# Nanobody variants against a YafQ family toxin

A tyrosine on a helix, amid aliphatic side chains and lysines, marked the site examined on this YafQ family toxin from a Campylobacterales type II toxin-antitoxin system. The binder was a 118-residue nanobody. All structures and binding effects described here came from computational prediction, not laboratory measurement.

Target sequence: MLKLKIENSFKRDVKIAYKQGLKQDEIEPIIHKLLSQELLEPKYKDHKLQGDLKDFRECHIKPDLLLIYQVKQDSLHLVRIGSHSHLFK

Starting nanobody: EVQLVESGGGLVQAGGSLRLSCAASGFDIDTYYIGWYRQAPGKQRVVVASIFSGVYTYYPDSVKGRFTISRDNAKNTVYLQMNSLKPEDTAVYYCAKSEDSDGDIDHWGQGTQVTVSS

Each step was made from, and compared with, the best design so far, called the reference. Mutations are always the binder's, and numbering is sequential along each chain rather than by an antibody scheme.

Step 1. S53R put arginine in CDR2 of the starting design, whose position on the target was too uncertain to assign contacts. With it in place, the binder was predicted to underperform the reference. The variant could not be placed reliably either, leaving the loss unexplained.

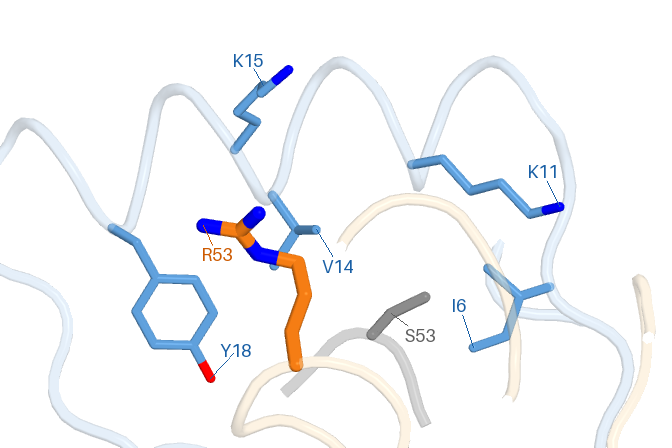
S53R near target I6, K11, V14, K15 and Y18, with the old side chain gray, the new one orange and target residues blue. In every panel, a dashed line is a polar contact in that particular model; the text counts only contacts that most of the models share.

Step 2. S53K and Y56L changed two CDR2 residues with no known partners. This variant, set against the reference, was a weaker predicted binder. Its placement stayed uncertain, and neither mutation could be blamed alone.

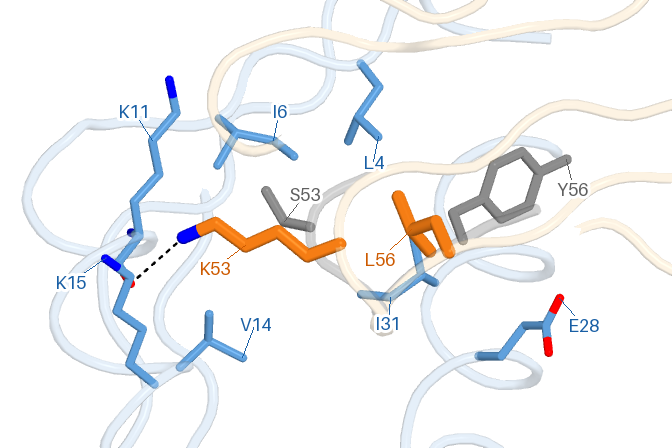
S53K and Y56L near target L4, I6, K11, V14, K15, E28 and I31.

Step 3. S53D gave the same unplaced serine's position a negative charge. The computed effect was reduced target engagement. Again no dependable binding mode emerged, and since neither charge had helped, serine stayed.

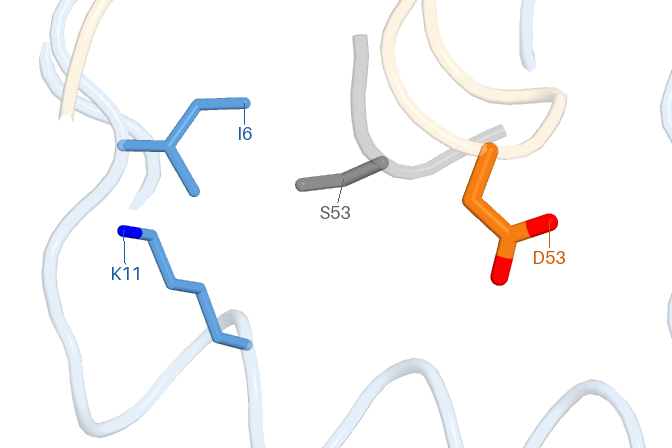
S53D near target I6 and K11.

Step 4. G54I added a branched hydrophobic side chain to CDR2, where glycine had no assignable contacts. With it, the binder was predicted to outbind the reference by a wide margin, and it became the new reference. I54 settled against target V14, Y18, L22, Q24 and I27. Filling this largely nonpolar patch probably anchored the loop.

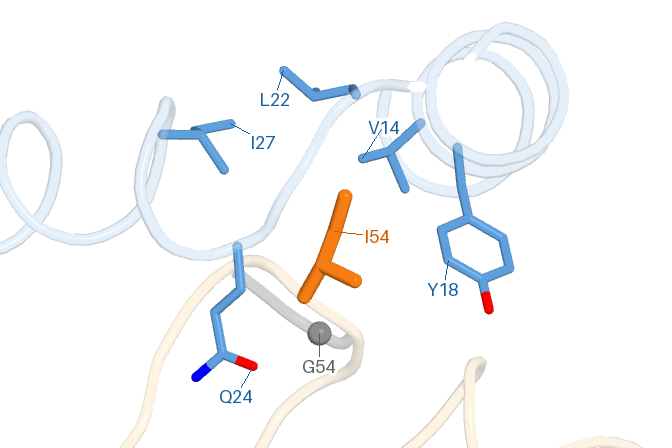
G54I near target V14, Y18, L22, Q24 and I27.

Step 5. D102Q neutralized a CDR3 aspartate that formed salt bridges with target K3 and K5. The variant was modelled as about equivalent to the reference and was not kept. Q102 simply rested against K3, suggesting that those charge pairs added little, as is common for solvent-exposed salt bridges.

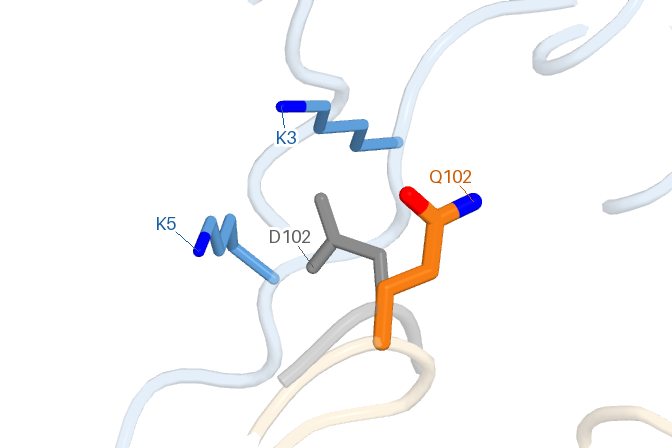
D102Q near target K3 and K5.

Step 6. Y33V shrank a CDR1 tyrosine that only grazed target L4 and I6. Predicted engagement improved, and the mutation joined the reference. V33 merely brushed I6, but binder T31 gained a hydrogen bond to target K15, and binder F52 met target F10 and V14. Binder I54 and Y56 lost contact with target V14 and H32, respectively. Removing an ill-suited tyrosine may have let the loops seat better.

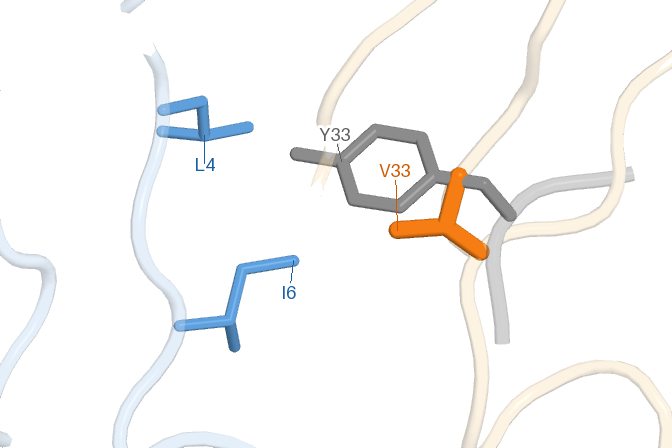
Y33V near target L4 and I6.

Step 7. D102K reversed the charge of the aspartate, which now lay against target K3 and paired with K5. With lysine there, the binder was predicted to roughly match the reference, so aspartate stayed. K102 retained the K3 contact without the salt bridge, and binder Y56 regained target H32. Charge again seemed unimportant here.

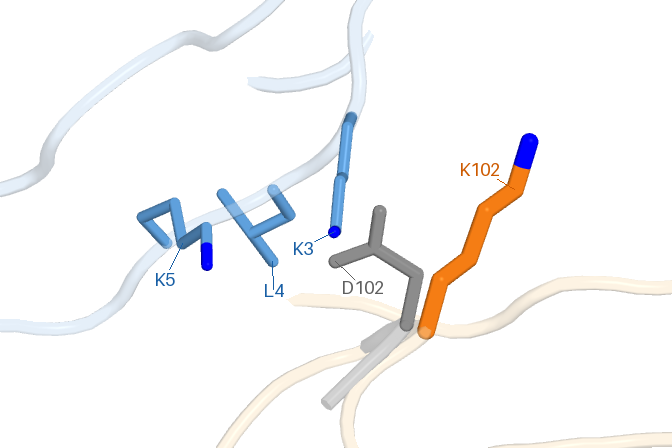
D102K near target K3, L4 and K5.

Step 8. I54G removed the side chain nestled among target Y18, L22, K23, Q24 and I27. Set against the reference, the variant was a far weaker predicted binder. Glycine only skimmed target Y18, Q24, I27 and E28, and the hydrogen bond from binder T31 to target K15 gave way to simple contact. Leaving the nonpolar patch unfilled was the likely cause.

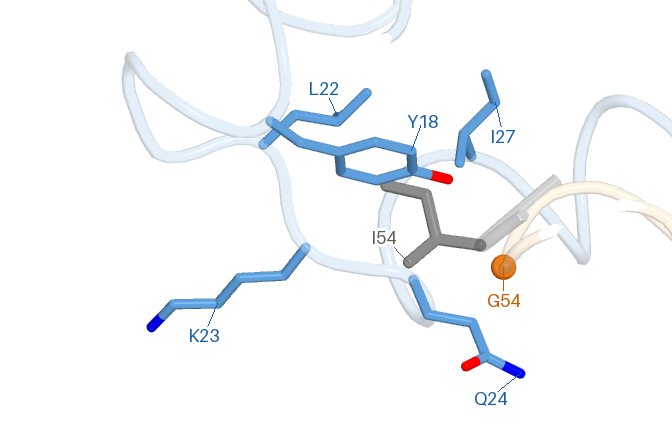
I54G near target Y18, L22, K23, Q24 and I27.

Step 9. I54G and T57R combined that same truncation with replacement of a CDR2 threonine that hydrogen-bonded to target E28 and, through backbone, to E28 and H32. Computed engagement fell, and the reference stood. G54 made a backbone hydrogen bond to target Y18, R57 formed a salt bridge with target E28, and binder F52 lost target V14. The decline was milder than with I54G alone, suggesting that the new charge pair partly compensated.

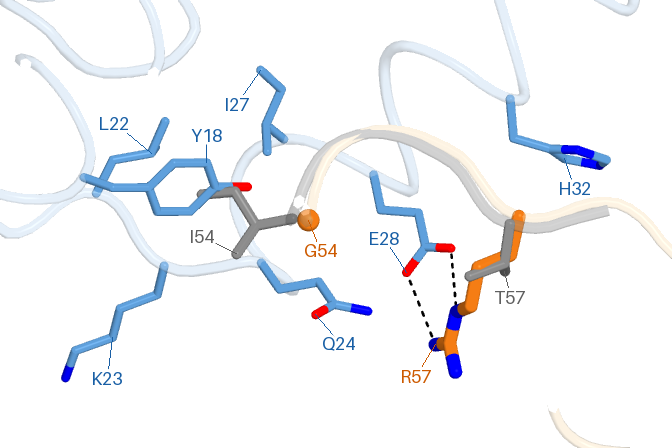
I54G and T57R near target Y18, L22, K23, Q24, I27, E28 and H32.

Step 10. E99D shortened a CDR3 glutamate that held target K11 through a salt bridge and a backbone hydrogen bond. With aspartate in place, the binder was expected to perform about as well as the reference, which was retained. The salt bridge survived, the hydrogen bond did not, and binder Y56 picked up target H32. Either acid apparently reached the lysine.

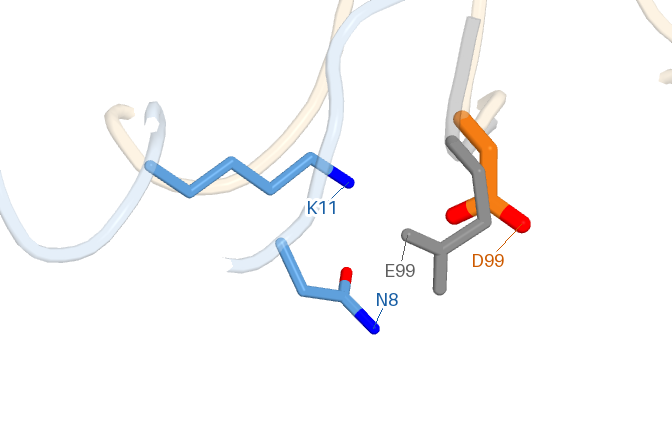
E99D near target N8 and K11.

Step 11. Y56R and D102S replaced a tyrosine lying on target L4 and L35 and the aspartate beside target K3 and K5. The variant was modelled as a much weaker binder than the reference. R56 turned to target E28 and H32, forming a salt bridge with the former, while S102 touched K3 and hydrogen-bonded to K5. Other contacts shifted too, and binder T31 lost its bond to target K15. Because position 102 had tolerated other changes, lost aromatic packing on the leucines was the likelier cause, although Y56R was never tested alone.

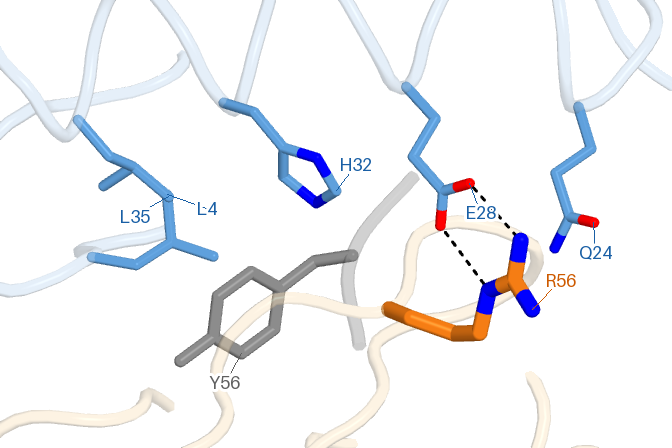
Y56R near target L4, Q24, E28, H32 and L35.

Step 12. T31D placed an acid in CDR1 where threonine hydrogen-bonded to target K15. The predicted effect was improved engagement, making this the reference. D31 formed a salt bridge with K15 and a backbone hydrogen bond to target K11, while binder Y56 regained target H32. A negative charge probably suited this lysine-bearing face of the helix.

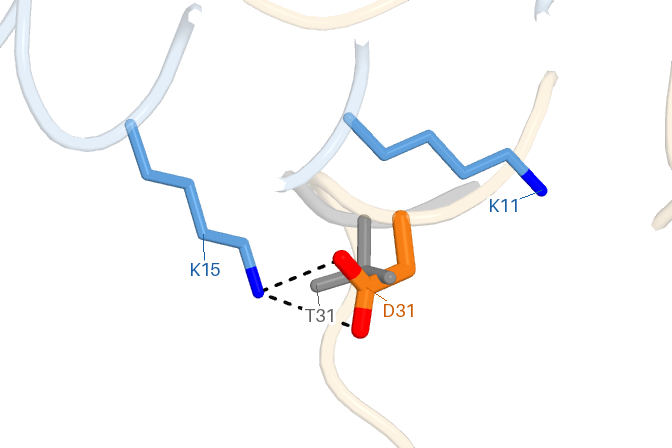
T31D near target K11 and K15.

Step 13. V33F and T57R enlarged the valine that brushed target I6 and the threonine bonded to target E28 and H32. With both in place, the binder was predicted to outbind the reference, and both were carried forward. F33 lay against target L4 and I6, while R57 ran alongside E28, adding a salt bridge and keeping a backbone hydrogen bond. Binder V55 moved from target I31 to I27, and binder F52 and Y56 lost target F10 and H32, respectively. Fuller nonpolar contact, charge pairing or both could explain the gain.

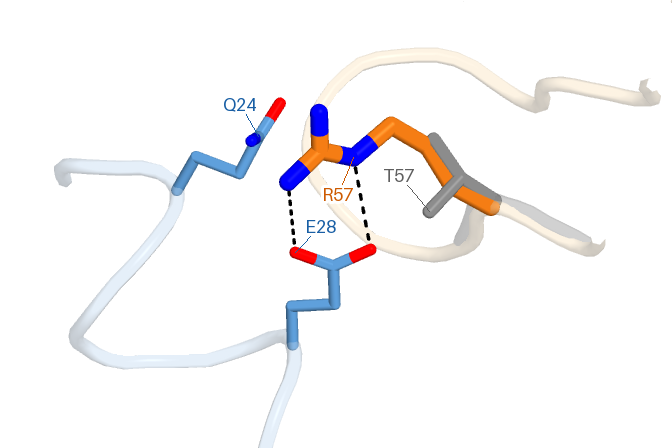
T57R near target Q24 and E28.

Step 14. D31N neutralized the aspartate that engaged target K15 and K11. Set against the reference, the variant was a roughly equivalent predicted binder and was not adopted. N31 kept the backbone bond to K11 and hydrogen-bonded to K15. The gain in step 12 may therefore have owed more to hydrogen-bond geometry than to charge.

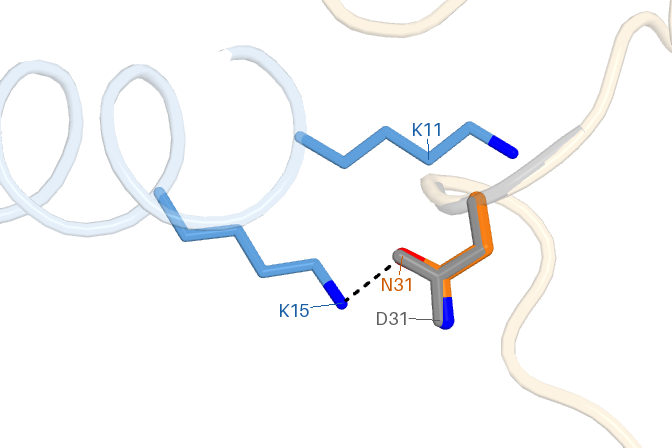
D31N near target K11 and K15.

Step 15. D28T and F52L altered a CDR1 aspartate paired with target K15 and a CDR2 phenylalanine resting on target I6 and K11. Computed engagement dropped sharply, and both were discarded. T28 had no lasting contact, and L52 shifted to target L4. Binder I54 gained target V14 and a backbone bond to Y18 but lost L22, Q24 and I27. That displacement plausibly compounded the missing salt bridge, though the mutations' effects could not be separated.

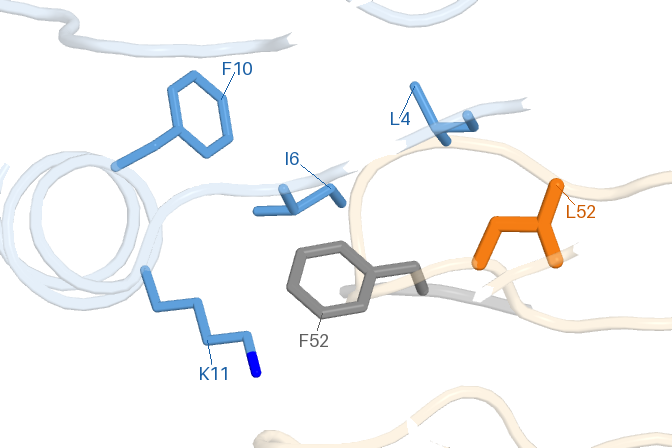
F52L near target L4, I6, F10 and K11.

Step 16. F33Y added a hydroxyl to the ring lying against target L4 and I6. With tyrosine there, the binder was predicted to fall short of the reference. Y33 made only glancing contact with both, and despite some gains elsewhere, binder D100 lost its salt bridge to target K5 and binder S101 its backbone pairing with target L4. As in step 6, the hydroxyl-bearing ring seemed a poor fit beside this nonpolar part of the strand.

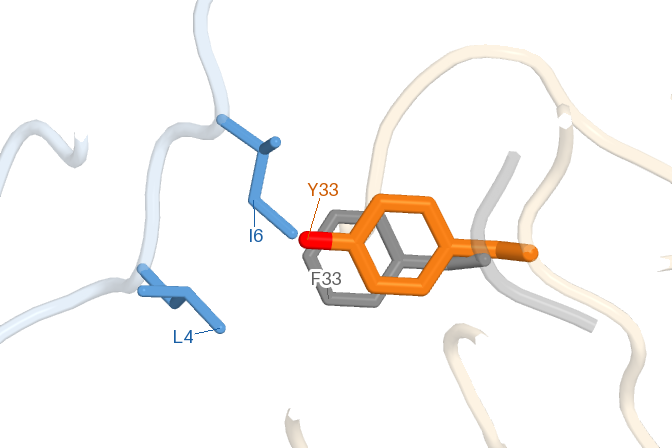
F33Y near target L4 and I6.

The best design came from step 13 and carried T31D, Y33F, G54I and T57R relative to the start. It was predicted to bind far better than the starting nanobody, with a confidently modelled interface.

Final nanobody: EVQLVESGGGLVQAGGSLRLSCAASGFDIDDYFIGWYRQAPGKQRVVVASIFSIVYRYYPDSVKGRFTISRDNAKNTVYLQMNSLKPEDTAVYYCAKSEDSDGDIDHWGQGTQVTVSS

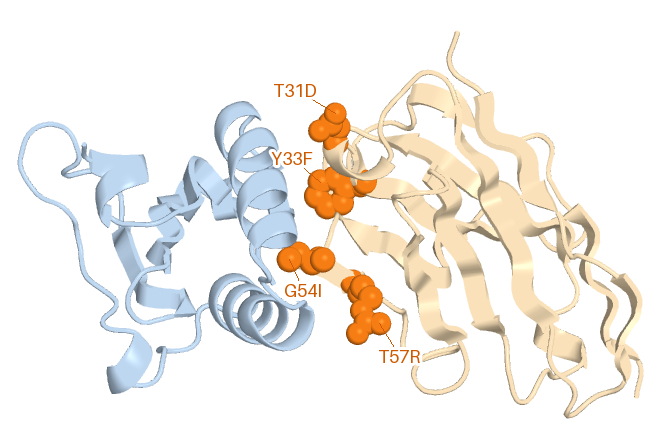
The final complex, with the target pale blue, the binder pale orange and side chains that differ from the start as orange spheres.

The predictions favored, above all, a hydrophobic CDR2, with isoleucine at binder position 54 filling the patch around target Y18, L22, Q24 and I27. Around it, binder F52 covered target I6 and K11, V55 met target F10 and I27, and Y56 lay on target L4 and L35. Binder position 33 did better with nonpolar valine or phenylalanine than with tyrosine.

Among polar positions, the models favored aspartate or asparagine at 31, facing target K11 and K15, and probably arginine at 57, facing target E28. Binder D28, E99 and D100 paired with target lysines, and S101 bonded to the target's strand backbone. Position 99 accepted either acid, and 102 tolerated even charge reversal. The changes to avoid, by these predictions, were glycine at 54, tyrosine at 33, charge at 53 (tested only in the starting design) and, on the evidence of paired mutations, losing the aromatic rings at 52 and 56 or the acid at 28.